Biochemist: The target is Na(+)-translocating NADH-quinone reductase subunit F from Flavobacteriales: MEPLSQQDLHHLAMNHVGKELEKQGFEFIAINSQLKKHPQFVCVDKPTNTLHFVMVQAVTYPDNPADYDVLFMETFINHAKGKKAKVLFAGVGFANAEDFEKPILKNQDYILHYEGIKEIL

The starting minibinder is: QLPLLDLPYEEIGKRFREASAAGGEAALEFILELLAAFFEYRRRKRQSGGGEEEEEFFEEEEEDFFDDDEEDELMLEFILNLLRVFLRRQ

Folding the sequences together gives this model.
Amino acid sequence: MEPLSQQDLHHLAMNHVGKELEKQGFEFIAINSQLKKHPQFVCVDKPTNTLHFVMVQAVTYPDNPADYDVLFMETFINHAKGKKAKVLFAGVGFANAEDFEKPILKNQDYILHYEGIKEIL
Amino acid sequence: QLPLLDLPYEEIGKRFREASAAGGEAALEFILELLAAFFEYRRRKRQSGGGEEEEEFFEEEEEDFFDDDEEDELMLEFILNLLRVFLRRQ
């Protein structure tokens, strides 16, 4: 039994956030699931035609999914302003469903904690 | 290969905070290592682009909104922001 890799957790987080973005009516322009690439989604709010860059973070217990790197986020927001894009952040937390102190294993249940998408100003 | 640049931005930020907690010299050394790695990466990229003809059969990206130069600019902007924060604390 192998633990989920960080790339696996990233994909799971992106799937969760992507479904929420779709439900909110965003139209996807680009999707990039590679760990080192940002943003994870480029999408457009149909009513306003406003470009949105969506940053997705996947962490495991005890890390807080809402805690992003402030200096990178500041850098990214300044870059996004040059493209007239809004920045959204979605943090997703994962935990082993049977024991929070153990790694999350492939093909096993896990707990997902998610507090939604936040606009970062 | 330049391992520091292969790290996620979040990990680079974490290492900067750890170095800053260890002292100003550690933080500056880390920033200088990042800058050196970045400019060595750019040097190799210019030589490869000028010498060229290397074909790669595998593409690993799903969809790219940012081109290579823009991604490099973002990395440099991040490193410079770390330096700006370091200098402000001095």

Structural biologist: All structures and binding outcomes here are computed predictions, not laboratory measurements.

Biochemist: The first round makes E61A and F65Y in the binder's loop. E61 has no steady contact, while F65 rests on target I29, V42 and F53.

Structural biologist: Predicted binding is about the same, so the starting design stays. Y65 keeps those contacts and adds target A30, suggesting room for a hydroxyl. Binder E71 loses its salt bridge to target K37.

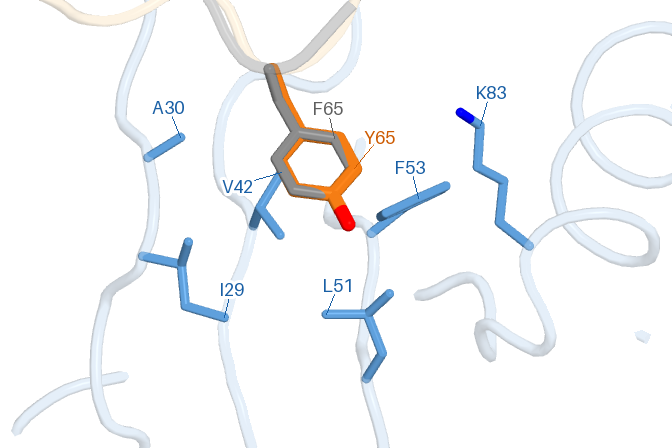
F65Y near target I29, A30, V42 and F53, with the old side chain gray, the new orange and target residues blue. Dashes in these pictures mark polar contacts in a single prediction; some don't hold up in repeat predictions, and the text doesn't count them.

Biochemist: What about E10D with L74W? E10, in helix 1, grazes target H38, Q57 and D69. L74, in helix 3, packs against target F72, F76 and H79.

Structural biologist: The pair is expected to hurt. D10 loses H38. W74 adds target H38 and P39 and hydrogen-bonds to H79, but binder F66 loses target F76 and H79. The bulky indole may crowd its neighbor.

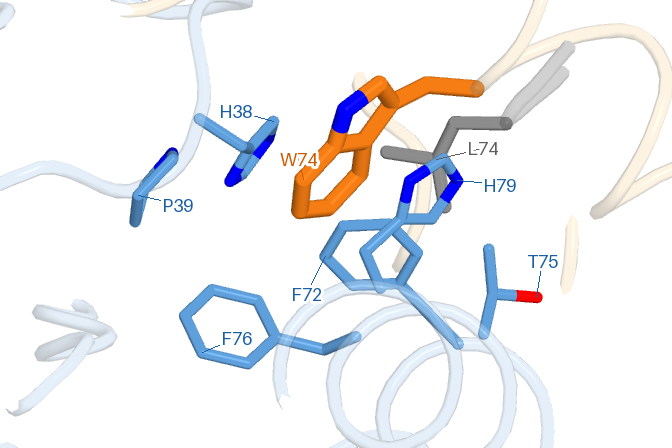
L74W among target H38, P39, F72, F76 and H79.

Biochemist: Next is F65Y again, with D64S. D64 hydrogen-bonds to target N32.

Structural biologist: This is predicted to bind more tightly and becomes the running best. Y65 again adds A30, while S64 only brushes N32. Since F65Y brought no gain earlier, D64S may matter, perhaps by trimming charge from a very acidic loop.

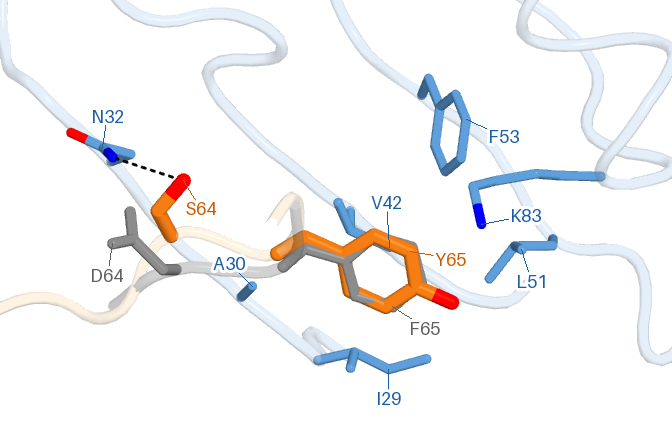
D64S and F65Y beside target I29, A30, N32, V42 and F53.

Biochemist: And F66L with F78I? F66 lies against target P39, F53, F76, H79 and K83, and F78 against target L71 and F72.

Structural biologist: They are expected to hurt badly. No reliable pose emerges, so new contacts can't be read. Removing both rings probably strips away too much hydrophobic packing.

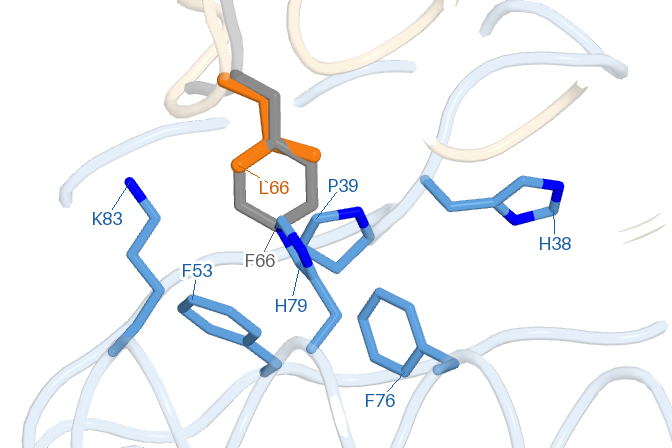
F66L with target P39, F53, F76, H79 and K83.

Biochemist: Now E10N alone, replacing the glutamate that grazes target H38, Q57 and D69.

Structural biologist: It is expected to help, and joins the running best. N10 settles against Q57, and the backbones of binder L5 and L7 hydrogen-bond to target K36. A neutral amide plausibly sits better than an acid near D69.

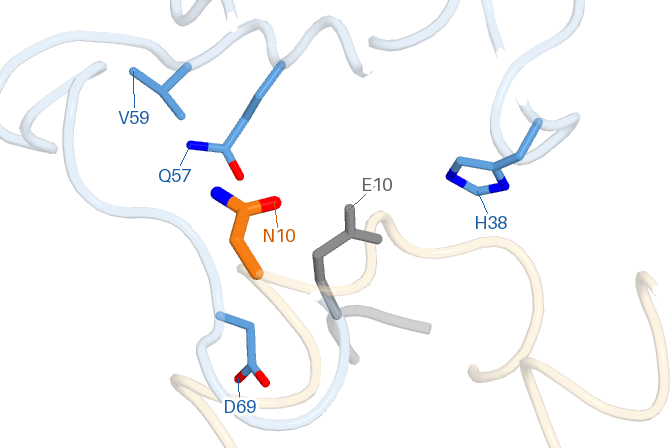
E10N near target H38, Q57 and D69.

Biochemist: How about K14H with N81W? K14 forms a salt bridge with target D63, and N81 touches target L71.

Structural biologist: That design is predicted to bind much more weakly. W81 keeps L71 and hydrogen-bonds to target E74, but H14 lacks the salt bridge and binder N10 leaves target Q57. Lost charge or added bulk could be responsible.

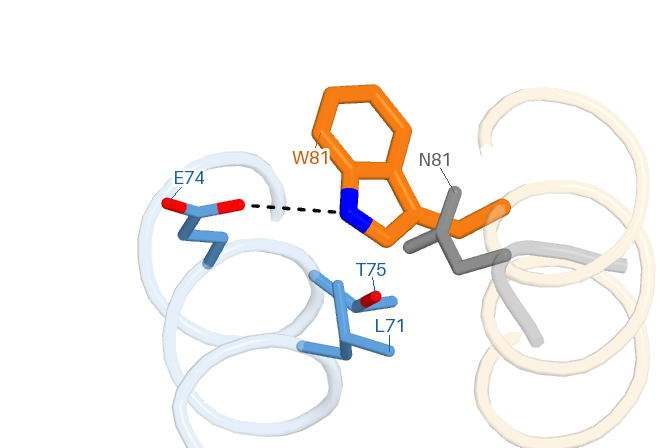
N81W beside target L71, E74 and T75.

Biochemist: Then E62D and E70R. E62 hydrogen-bonds to target S33, while E70 hydrogen-bonds to target H79 and pairs with K83.

Structural biologist: These are expected to hurt considerably. Those bonds vanish, R70 turns to target H38's backbone, and binder F66 slips off target F53 and F76. Reversing the charge near K83 may unsettle the loop.

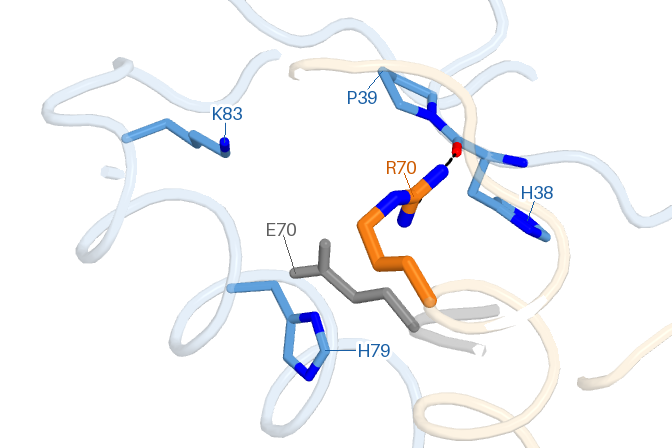
E70R with target H38, H79 and K83.

Biochemist: What of G13T with E77D? G13 is just within reach of target D69. E77 rests on target T75 and hydrogen-bonds to H79.

Structural biologist: The variant is predicted to bind more weakly. D77 keeps the H79 bond and T13 bonds to D69, but binder N10 and K14 lose target Q57 and D63. Threonine may nudge helix 1 aside.

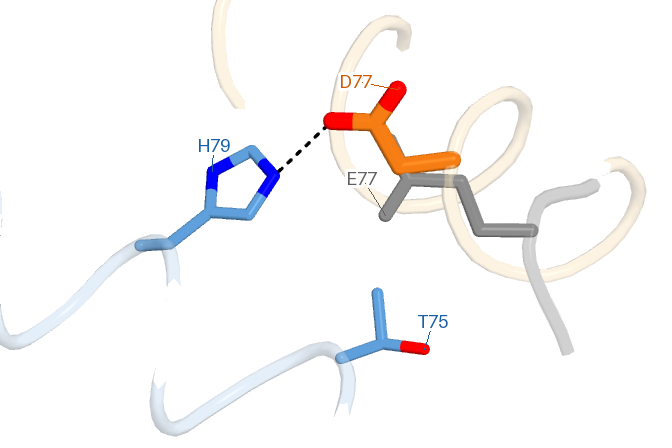
E77D beside target T75 and H79.

Biochemist: Suppose E77T comes with L7E, where the backbone bonds to target K36?

Structural biologist: That is expected to hurt a great deal. E7 keeps the backbone bond, and T77 touches target T75 but loses H79. Threonine may be too short, though the charge at 7 could also contribute.

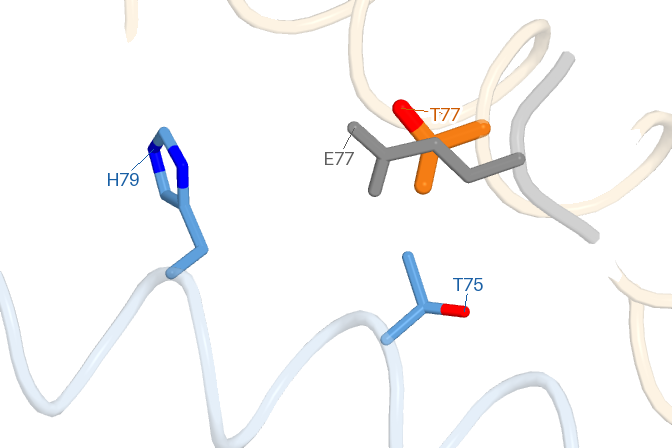
E77T beside target T75 and H79.

Biochemist: Now E77D returns with E59G, at a loop position without steady target contact.

Structural biologist: This is predicted to bind more tightly and becomes the running best. D77 holds target H79, and binder N10 and N81 gain hydrogen bonds to target Q57 and E74. G59 stays out of contact, perhaps loosening the loop. Neither earns sole credit, but G13T now looks like the earlier liability.

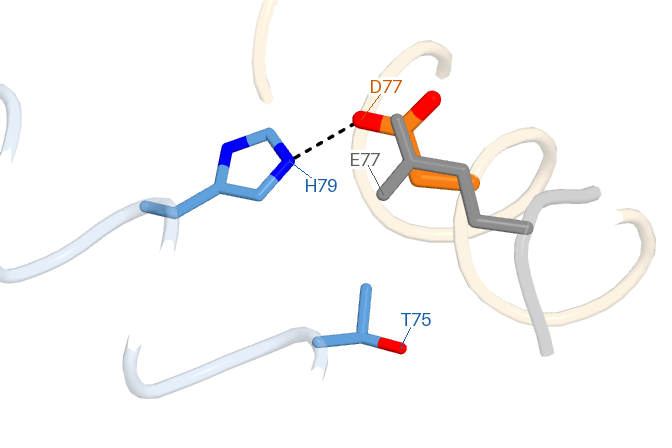
E77D with target T75 and H79.

Biochemist: Next come S48T and M75H. S48, in helix 2, has no steady contact, and M75 skims target K36.

Structural biologist: Together they are expected to hurt. Binder N10 loses its bond to target Q57, but the substituted positions' own contacts are unchanged and don't explain the result.

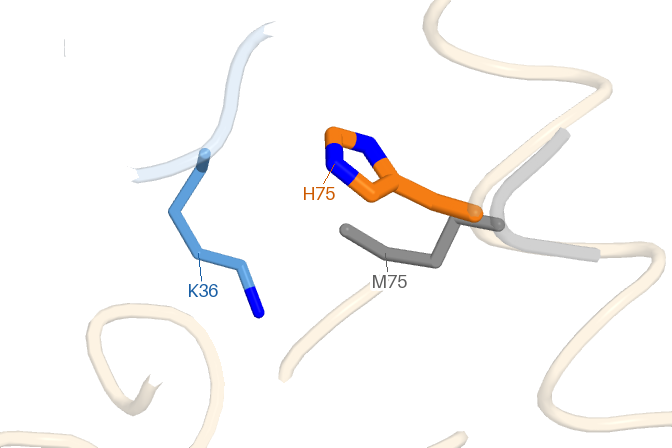
M75H near target K36.

Biochemist: What about F66N alone? The ring now touches target H38, P39, F53 and K83.

Structural biologist: It is predicted to bind more weakly. N66 bonds to H38's backbone but gives up the packing. A small amide apparently can't replace a ring on this largely hydrophobic patch.

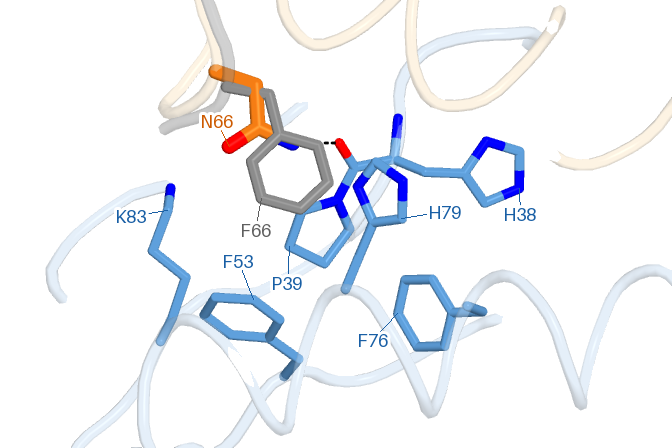
F66N among target H38, P39, F53 and K83.

Biochemist: And F58Y with F78Y? F58 has no steady contact, while F78 sits on target L71 and F72.

Structural biologist: They are expected to make little difference, so the running best stands. Y78 keeps its packing and hydrogen-bonds to target D69, but binder F66 loses target F53 and K83, possibly offsetting that.

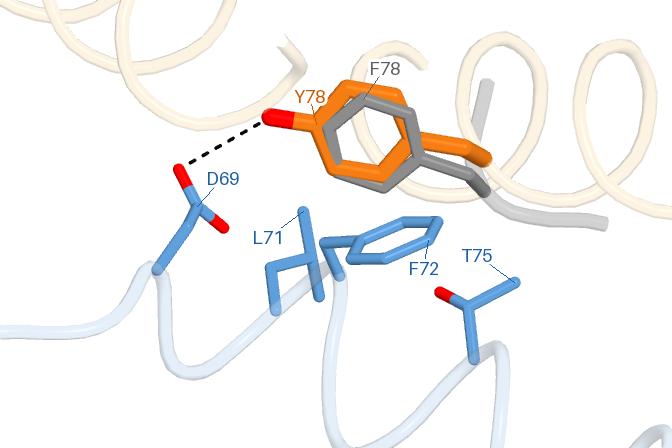
F78Y beside target D69, L71 and F72.

Biochemist: Then F78A at that same ring, plus E62Y. E62 now only brushes target I29 and I31.

Structural biologist: The combination is expected to hurt. Y62 covers target F28, A30 and I31, but A78 loses target L71, and binder L5 and L7 release target K36. Alanine probably leaves a gap.

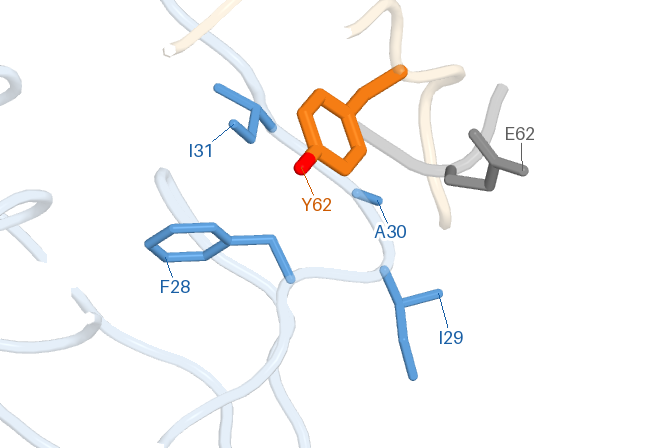
E62Y near target F28, A30 and I31, with the old binder overlaid on the new pose.

Biochemist: How do R17N and E70G fare? R17 forms a salt bridge with target D69, and E70 now lightly touches target H79 and K83.

Structural biologist: The design is predicted to bind far more weakly. N17 makes no steady contact, and G70 only grazes H79. The lost salt bridge is a likely cost, and glycine may destabilize helix 3.

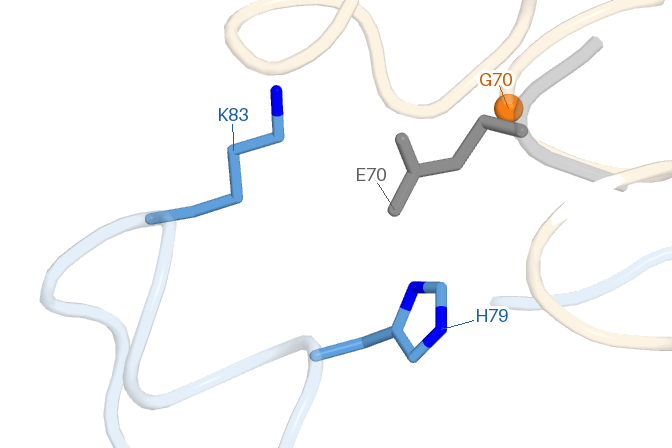
E70G near target H79 and K83.

Biochemist: What about Y65F with D77S? Y65 covers target I29, A30, V42 and F53, and D77 bonds to target H79.

Structural biologist: They are expected to hurt. F65 loses I29, and S77 loses the hydrogen bond. As with threonine, missing H79 may be the problem.

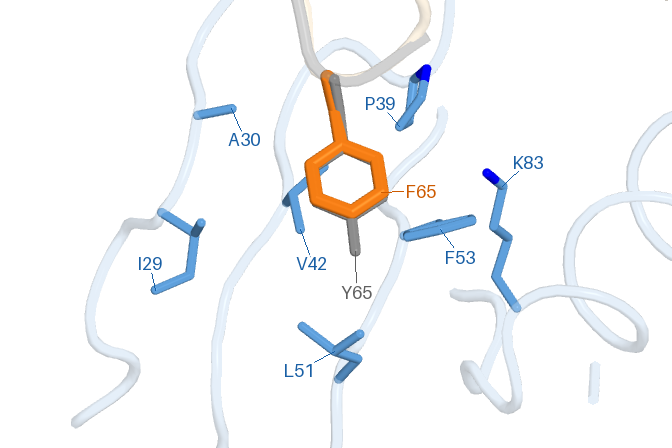
Y65F among target I29, A30, V42 and F53.

Biochemist: Now E73Q, where the glutamate just reaches target H79.

Structural biologist: Predicted binding is essentially unchanged, and the substitution isn't kept. Q73 packs against H79, but the charge here seems unimportant.

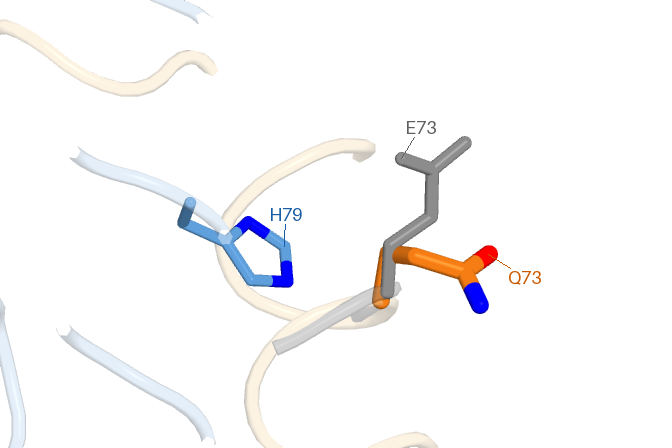
E73Q beside target H79.

Biochemist: And E62W with L82Y? E62 brushes target I29 and I31, and L82 rests on target L71.

Structural biologist: These are expected to hurt severely. W62 spreads over target F28 through I31, and Y82 keeps L71 and bonds to target D69, while binder F66 loses target H38. Contacts mostly grow, so they offer little explanation.

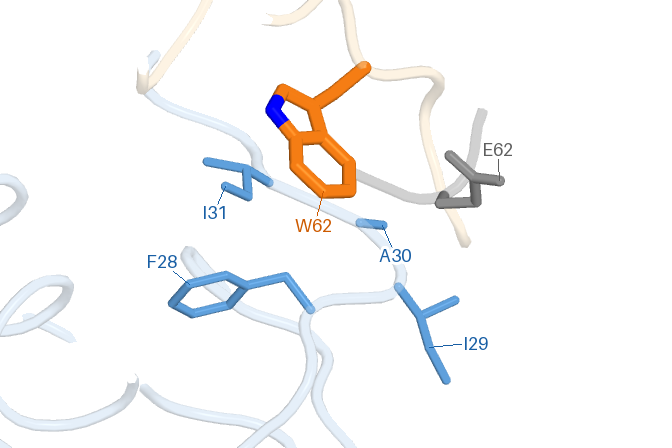
E62W near target F28, I29, A30 and I31, with the old binder overlaid on the new pose.

Biochemist: Which design is best overall?

Structural biologist: The one carrying E10N, E59G, D64S, F65Y and E77D. It has a confidently modelled interface and is predicted to bind far more tightly than the start: QLPLLDLPYNEIGKRFREASAAGGEAALEFILELLAAFFEYRRRKRQSGGGEEEEEFFGEEEESYFDDDEEDELMLDFILNLLRVFLRRQ

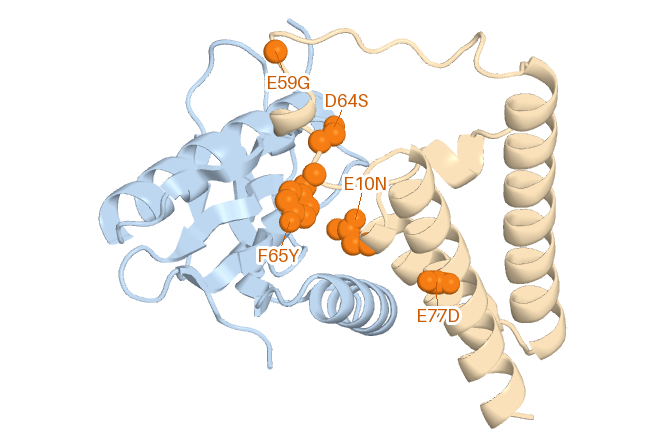
The final complex, with the target pale blue, the binder pale orange and substituted side chains as orange spheres.

Biochemist: So what does this target want from a binder?

Structural biologist: The predictions favor aromatic rings at binder 65, on target I29, A30, V42 and F53, at 66, on target H38, P39 and F53, and at 78, on target L71 and F72. Binder Y9, F16, L74, L82 and V85 extend the packing.

Around that core, they favor a neutral amide at binder 10 for target Q57, an acid at 77 for target H79, and arginine at 17 for target D69. Serine at 64 bonds to target N32 in the final model, and the backbones at 5 and 7 hold target K36.

They disfavor trading ring 66 for a small polar residue. Less certainly, since these came in pairs, they argue against shrinking 78, removing the acids at 70 or 77, and adding bulk at 13, 62, 74, 81 or 82. Extra contacts alone don't guarantee tighter predicted binding.